The target is a HEAT repeat domain-containing protein from the TACK group, possibly a single domain of it: MSHVETKIIDEVAKILYENYVKEKSYSIIDRLSRVTNKELAVSALYEALRGIRNEEERAKFKEFIDIITEKLEKNDIYQIKLLALKALSGGG

The starting binder is a nanobody (VHH): EVQLVESGGGLVQTGGSLRLSCTASGSISGFLAMGWYRQVPGTQYELVAGILSGITTVYEDSVKGRFTISRDNAKNTLYLQMNSLKPEDTGMYYCAGRHRKTSKSSWGQGTQVTVSS

In silico complex, binder last:
């Protein structure tokens, strides 16, 4: 089973919360929640990266994209939907 | 703030079923995300099932095929249908979500599910 560590997903969810959800900008999060395959997920993640200004947050987010690109199976998008859910839930 | 109240927990034998309900004090259709979480005391909360934008569902691997999350906007209620229950499903179940009108996630007070062998 492809598995991204829960710690990384939580960190990335907080980054999405701070840069999008907190600002009430939901369109990219909604796109992430609707992806149907890895290629669409990676494309949406790179688009989300464009709105992240903090360099440390960008680096962590890019690391996540690399993990998804290299290790997730073509149709295993559960962790992307989990990410979107956690981001919308407010990182608490 | 929108309040969430869970119900439907109880004691059930292995292989049994329960349906949990979570009723919101405000319009449930305004929730961007909602979910069910469970906890055995002394452990971290574990996501059981979630629903995004009212349609996209996510399930913990251990409950896939046995549990079903659903939403009834007319009744302002989120449901978790739990079938083929196992002792390891025992725990306190919480309804939680993010409403677009609030600054923080909303959490219920929980409902106990106990599955006996």
């Amino acid at each position: 089973m492809s598995h991204v560590e829960t710690k990384i997903i939580d960190e990335v969810a907080k980054i999405l919360y701070e840069n999008y959800v907190k600002e009430k900008s939901y369109s990219i999060i909604d796109r992430l929640s609707r992806v149907t395959n890895k290629e669409l997920a990676v494309s949406a993640l790179y688009e989300a990266l464009r709105g992240i200004r903090n360099e440390e947050e960008r680096a962590k987010f890019k690391e996540f994209i690399d993990i998804i690109t290299e290790k997730l199976e073509k149709n295993d998008i559960y962790q992307i939907k989990l990410l979107a859910l956690k981001a919308l839930s407010g990182g608490g | 703030e929108v309040q969430l109240v869970e119900s439907g927990g109880g004691l059930v034998q292995t292989g049994g079923s329960l349906r949990l309900s979570c009723t919101a004090s405000g319009s449930i259709s305004g929730f961007l995300a909602m979910g069910w979480y469970r906890q055995v005391p002394g452990t971290q909360y574990e996501l059981v099932a979630g629903i995004l934008s009212g349609i996209t569902t996510v399930y913990e691997d251990s409950v896939k095929g046995r549990f079903t999350i659903s939403r009834d906007n007319a009744k302002n209620t989120l449901y978790l249908q739990m079938n083929s229950l196992k002792p390891e499903d025992t725990g306190m179940y919480y309804c939680a979500g993010r409403h677009r009108k609030t600054s923080k996630s909303s959490w219920g007070q929980g409902t106990q599910v106990t599955v006996s062998s």

The site lies mostly on target helices, at Val21, Tyr26, Asp30, Ser33, Arg34, Tyr78, Lys81, Leu82, Leu85, Lys86, Leu88 and Ser89, with Gly91 and Gly92 in a loop. Numbering is sequential along each chain rather than by an antibody scheme. All structures and outcomes here are computed, not measured.

Each mutant is compared with the template, the best design so far. The first template is the starting nanobody, which has no reliably predicted position on the target.

## Mutant 1

Q: Tyr59→Asn replaces an aromatic residue in the binder's CDR2, with no known contacts, by a small amide. Is predicted binding stronger or weaker?

A: Neither; it is predicted to be about equal, and the template stays. The mutant also lacks a dependable pose, so little can be learned about the ring's role.

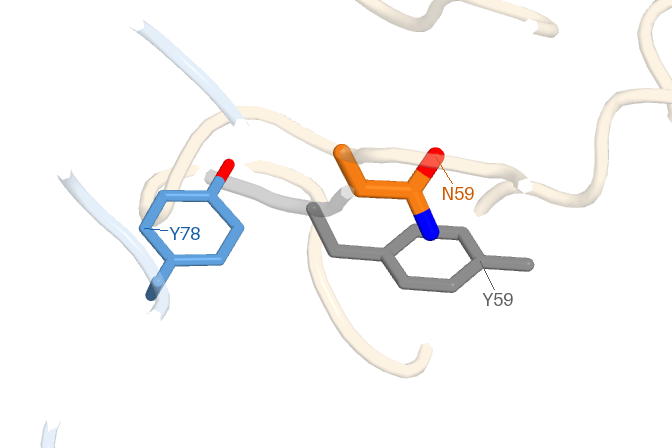
Tyr59→Asn with target Tyr78, showing the old side chain in gray, the new one in orange and the target in blue. Here and below, any dashes link polar atoms that lie close in one sampled model; the description keeps to bonds found in a majority of the models.

## Mutant 2

Q: Arg100→Gly removes a long, positive side chain from CDR3, whose partners are not established. Does it make the modelled binder stickier?

A: No, it is predicted to be less sticky and is dropped. Glycine gives up a charge and may loosen the loop, but there are no trustworthy contacts to confirm either cause.

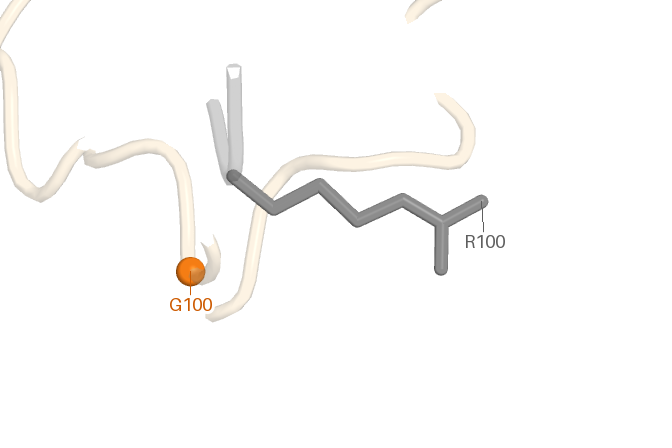
Arg100→Gly, with the old binder overlaid on the new pose and no target residue near enough to draw.

## Mutant 3

Q: Binder Ile51, in CDR2, has no assigned contacts. Could Ile51→Trp give a tighter predicted hold on the target?

A: No, the computed hold is looser, so Ile51 stays. The large indole ring may be hard to accommodate, though the pose remains too uncertain to tell.

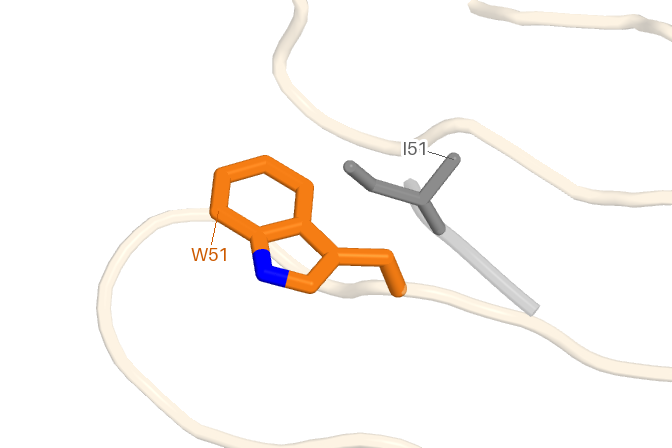
Ile51→Trp, with no target residue close enough to show.

## Mutant 4

Q: Tyr59→Arg puts a positive charge at the CDR2 position tested earlier, still without known partners. Is predicted binding impaired?

A: Yes, it is impaired in the model, and the mutation is discarded. No clear pose emerges. Since neutral asparagine is tolerated, arginine's charge or length is a likelier cause than loss of the ring.

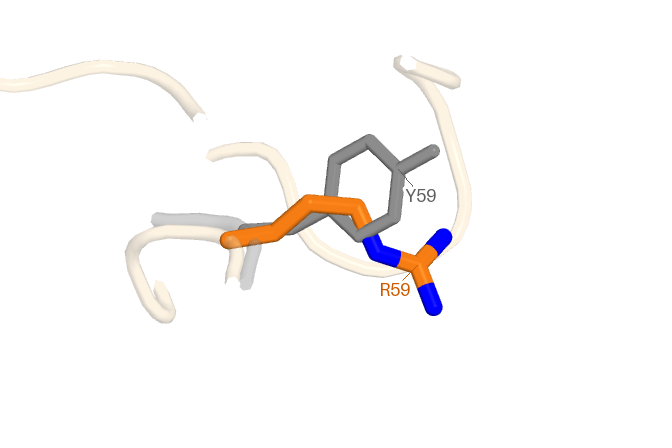
Tyr59→Arg, with no target residue within drawing range.

## Mutant 5

Q: Ser103→Thr adds a methyl group to a CDR3 residue whose contacts are unknown. Which word fits the mutant's predicted binding, stronger or weaker?

A: Neither; the predictions are about equal, and Ser103 is retained. This conservative change keeps the hydroxyl and leaves the binder's placement unresolved.

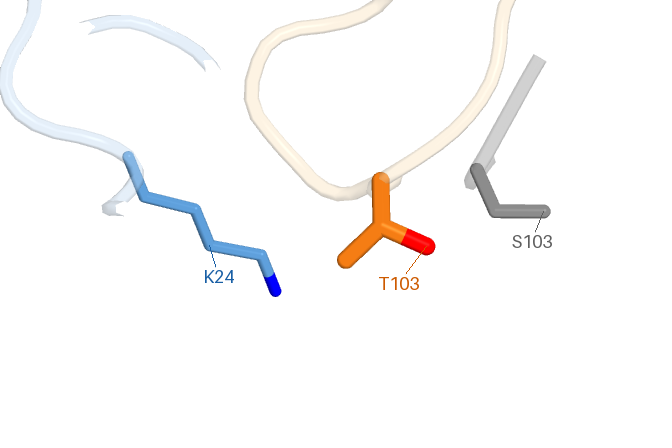
Ser103→Thr alongside target Lys24.

## Mutant 6

Q: Leu52→Arg exchanges a hydrophobic CDR2 side chain, as yet without defined contacts, for a charged one. Is the binder expected to be stickier?

A: No, it is expected to be less sticky, so the template stands. The position may suit leucine's compact, nonpolar shape, but the uncertain pose offers no direct evidence.

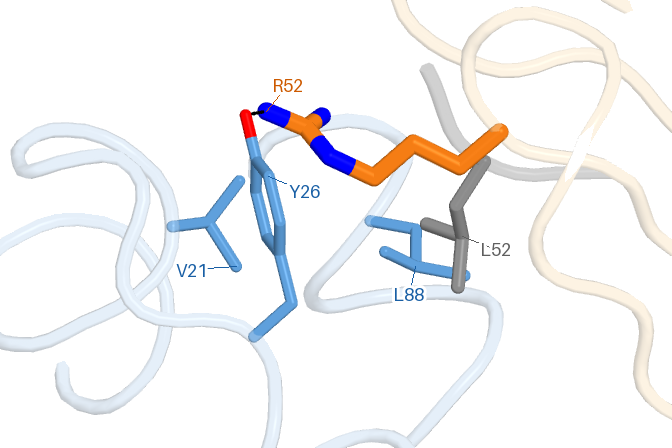
Leu52→Arg with target Val21, Tyr26 and Leu88, the old binder overlaid on the new pose.

## Mutant 7

Q: Binder Ser105, in CDR3, is small and polar and has no established partner. Could Ser105→Leu tighten the modelled hold?

A: Yes, the predicted hold is tighter, and this mutant becomes the template. The nanobody now takes a credible pose, with Leu105 resting against target Ser89. The added nonpolar surface probably helps CDR3 settle on the end of that helix.

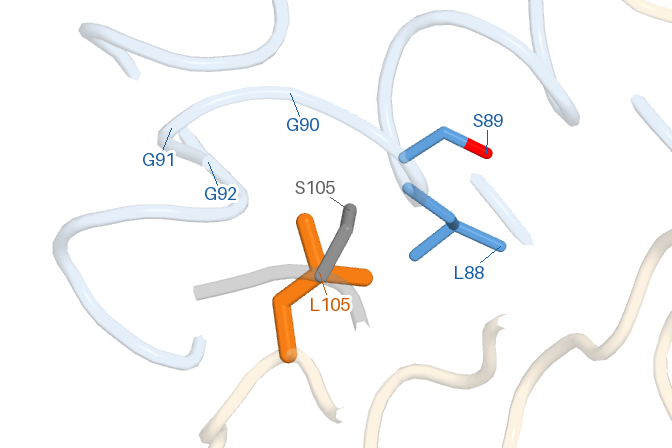
Ser105→Leu with target Leu88, Ser89, Gly90, Gly91 and Gly92.

## Mutant 8

Q: In this template, Leu32 of CDR1 lies against target Tyr26 and Leu88. Does Leu32→Lys impair predicted binding?

A: Yes, the model finds it impaired, and Leu32 stays. The mutant has no reliable pose. Placing a charged amine against an aromatic ring and a leucine probably costs water contacts that these neighbors cannot replace.

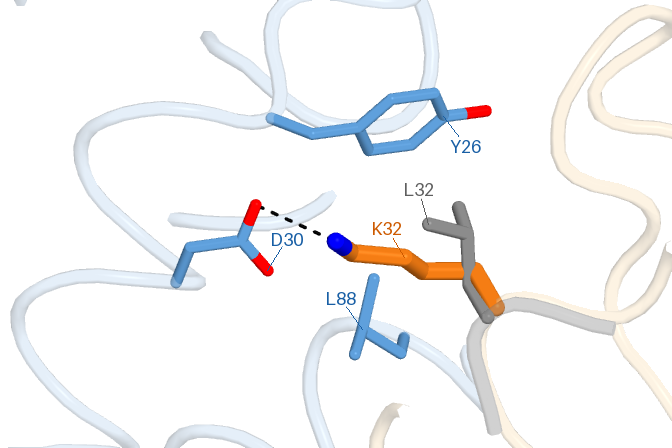
Leu32→Lys with target Tyr26, Asp30 and Leu88.

## Mutant 9

Q: The backbone of binder Tyr59 now hydrogen-bonds to target Tyr78. Is predicted binding stronger or weaker with Tyr59→Asp?

A: Weaker, by prediction, and the mutation is dropped. The pose becomes uncertain, which the contact alone does not explain, since aspartate has the same backbone. With arginine also unfavorable and asparagine tolerated, the position may dislike either charge, although those two were tested on the earlier template.

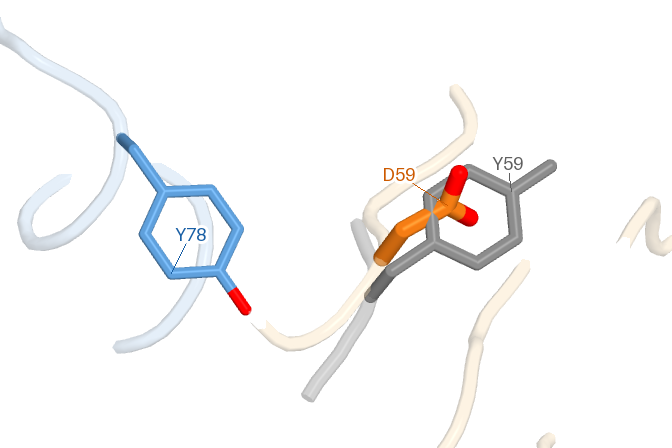
Tyr59→Asp beside target Tyr78.

## Mutant 10

Q: Val58 in CDR2 nestles against target Tyr78, Lys81 and Leu82. Does Val58→Leu make the binder stickier in the model?

A: Yes, it is predicted to be stickier and becomes the template. Leu58 keeps all three neighbors and also reaches target Leu85, so its extra length probably fills this largely nonpolar patch better.

Other contacts adjust too. Binder Tyr37 meets target Ser89, binder Leu47 meets target Lys86, and binder Arg100 forms a salt bridge with target Asp30. Binder Ser53 loses its hydrogen bond to that aspartate, and binder Thr56 eases away from target Lys81.

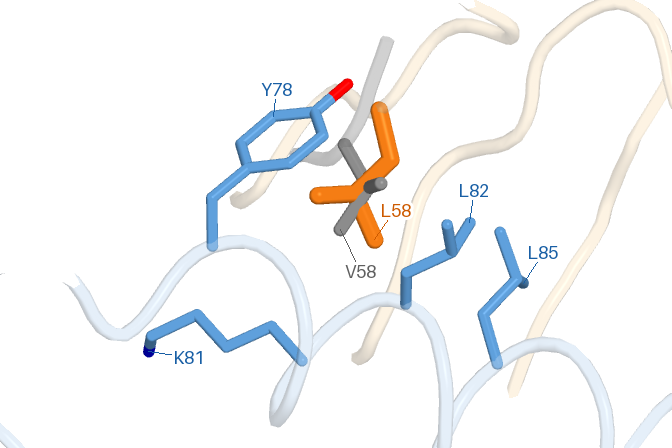
Val58→Leu with target Tyr78, Lys81, Leu82 and Leu85.

## Mutant 11

Q: Gly50 in CDR2 only grazes target Leu85. Could Gly50→Thr give a tighter computed hold?

A: No, the predicted hold is far looser, and the template is unchanged. No convincing pose survives. Glycine probably leaves room for target Leu85 to approach, and a branched side chain may block that space or strain the binder's backbone.

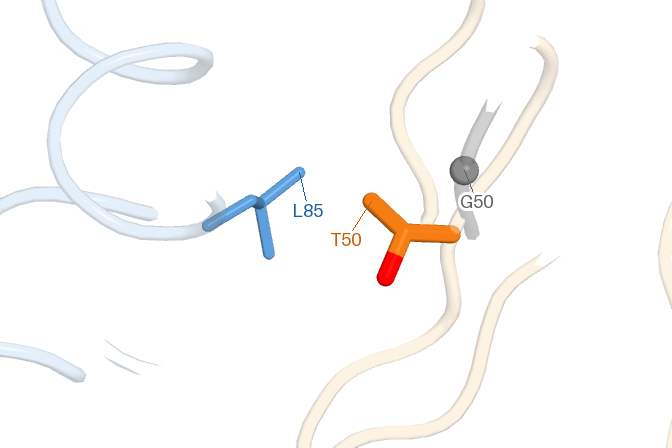
Gly50→Thr next to target Leu85.

## Mutant 12

Q: Thr102 in CDR3 makes slight contact with target Lys24. Is predicted binding impaired by Thr102→Tyr?

A: No, it is preserved in the model, but with no gain the template stays. Tyr102 finds no consistent partner. The salt bridge from binder Arg100 to target Asp30 disappears, as does a hydrogen bond from binder Ser103 to target Tyr26, which suggests that neither is essential.

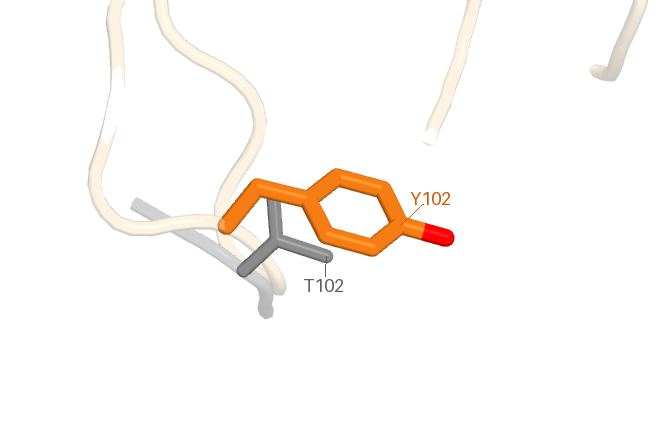
Thr102→Tyr, with no target residue near enough to be drawn.

## Mutant 13

Q: Binder Leu52 now sits against target Ser33, Lys81 and Ala84. Does Leu52→Ile leave predicted binding stronger or weaker?

A: Weaker in the prediction, so Leu52 is kept. Ile52 still touches target Ser33 and Ala84 but trades Lys81 for Leu85. Binder Ser53 regains its hydrogen bond to target Asp30, while the contacts that binder Tyr37, Leu47 and Arg100 gained in mutant 10 are lost.

Isoleucine branches closer to the backbone and may seat the binder differently. As arginine also does worse here, leucine's shape seems to matter, and being hydrophobic is not enough.

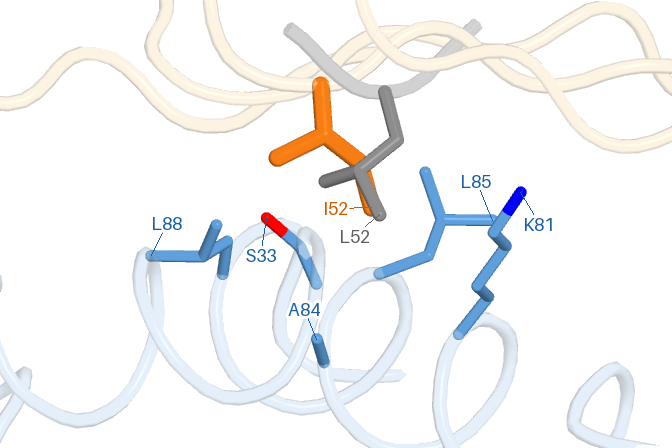
Leu52→Ile with target Ser33, Lys81, Ala84, Leu85 and Leu88.

## Mutant 14

Q: Leu32→Lys is now made on the template carrying Leu58, where binder Leu32 still contacts target Tyr26 and Leu88. Is this mutant predicted to be stickier?

A: No, it is predicted to be far less sticky and is discarded. The pose again becomes unreliable. Two templates now support the inference that lysine is a poor match for these mostly nonpolar neighbors.

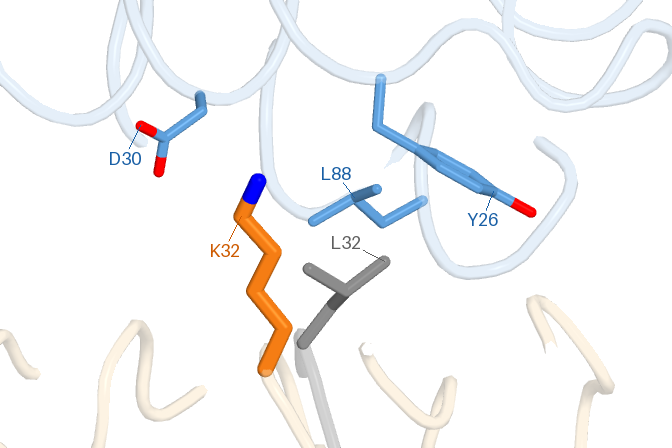
Leu32→Lys on the current template, with target Tyr26, Asp30 and Leu88.

## Mutant 15

Q: Arg98 in CDR3 lies along target Val21 and Leu88 and hydrogen-bonds to the backbone of target Leu88 and Gly90. Could Arg98→Thr tighten the predicted hold?

A: No, the modelled hold is far looser, and Arg98 stays. The mutant cannot be placed with confidence. Arginine offers a long stem for packing and a tip that donates hydrogen bonds, and threonine is probably too short to take over either job.

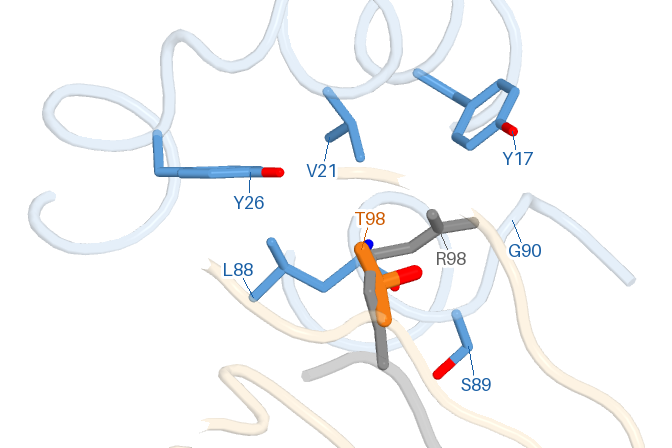
Arg98→Thr with target Tyr17, Val21, Tyr26, Leu88, Ser89 and Gly90.

## Mutant 16

Q: Thr56 in CDR2 just brushes target Lys81. Does Thr56→Asp impair computed binding?

A: Not at all; predicted binding is greatly enhanced, and this mutant becomes the template. Asp56 forms a salt bridge with target Lys81, turning a marginal contact into a pairing of opposite charges.

The pose also shifts. Binder Leu32 moves from target Tyr26 and Leu88 to Asp30 and Arg34, and binder Ala33 leaves target Leu88. Binder Tyr37 gains a hydrogen bond to the backbone of target Leu85. The improvement probably reflects both the salt bridge and this reseating.

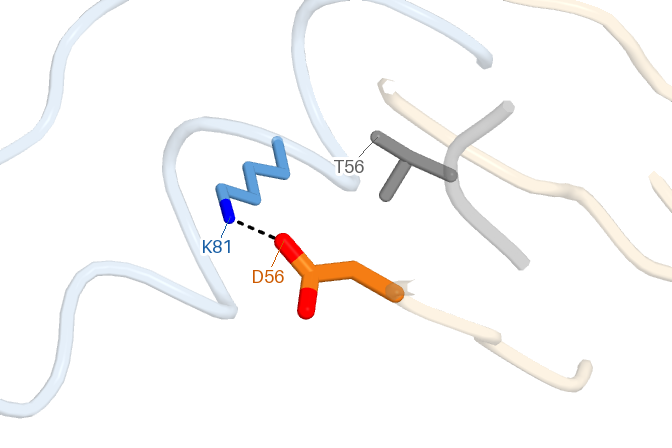
Thr56→Asp with target Lys81.

## Mutant 17

Q: Thr57 in CDR2 lightly touches target Tyr78. Is predicted binding stronger or weaker with Thr57→Glu?

A: Neither; it is computed to be about equal, so Thr57 remains. Glu57 makes the same glancing contact and forms no salt bridge. An added negative charge seems to offer little without a positive partner.

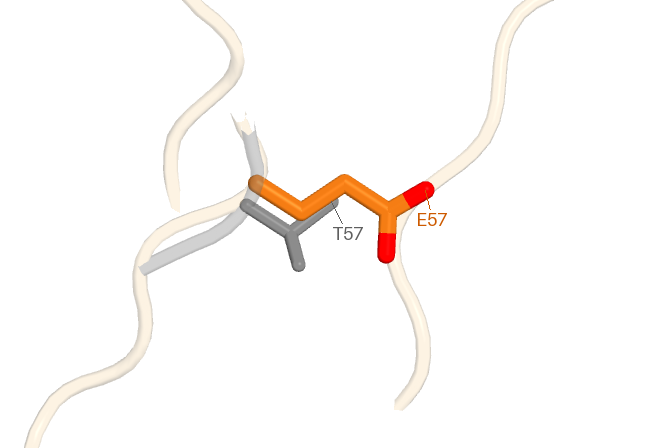
Thr57→Glu, with no target residue close enough to draw.

## What the target wants

The best design is mutant 16, which carries Ser105→Leu, Val58→Leu and Thr56→Asp. It has a confidently modelled interface and is predicted to bind far better than the starting nanobody.

Its sequence is: EVQLVESGGGLVQTGGSLRLSCTASGSISGFLAMGWYRQVPGTQYELVAGILSGIDTLYEDSVKGRFTISRDNAKNTLYLQMNSLKPEDTGMYYCAGRHRKTSKLSWGQGTQVTVSS

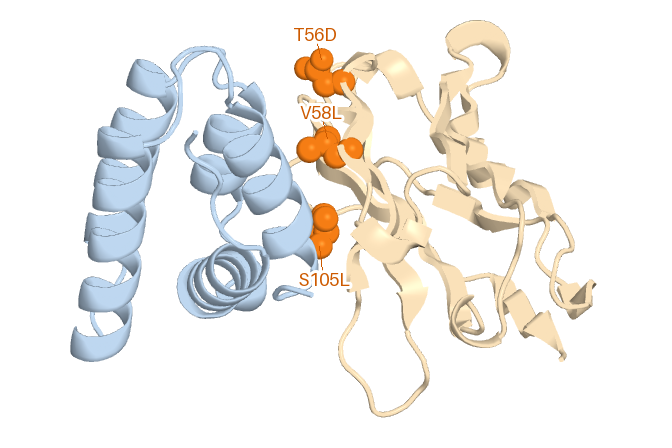
The whole final complex, with the target in pale blue, the binder in pale orange and the side chains that differ from the start as orange spheres.

The predictions favor close nonpolar packing around target Leu85, with a complementary charge nearby. In CDR2, Leu58 covers target Tyr78, Lys81 and Leu85, while Leu52 covers Ser33, Lys81 and Leu85. Asp56 pairs with the charged tip of target Lys81, and the backbone of binder Tyr59 hydrogen-bonds to target Tyr78.

In CDR3, the predictions favor a long, positive side chain at 98 and a hydrophobic one at 105. In the final pose, Arg98 and Leu105 both lie against target Tyr26 and Leu88, and Arg98 also forms a salt bridge with target Asp30. In CDR1, Leu32 rests on target Asp30 and Arg34.

The framework contributes too, although its positions are not varied here. Binder Tyr37 hydrogen-bonds to the backbone of target Leu85 and contacts Leu85 and Ser89, while Trp107 also meets Ser89. Binder Leu47 lies on target Leu85 and Lys86 and makes a backbone hydrogen bond with Gly92, which binder Glu46 also touches.

The predictions most strongly disfavor threonine in place of binder Gly50 or Arg98, and lysine at 32, all tested before the pose shift. They also disfavor isoleucine at 52 and aspartate at 59. On the less certain starting model, they count against arginine at 52 or 59, tryptophan at 51 and glycine at 100. The changes tried at binder positions 57, 102 and 103 make little predicted difference.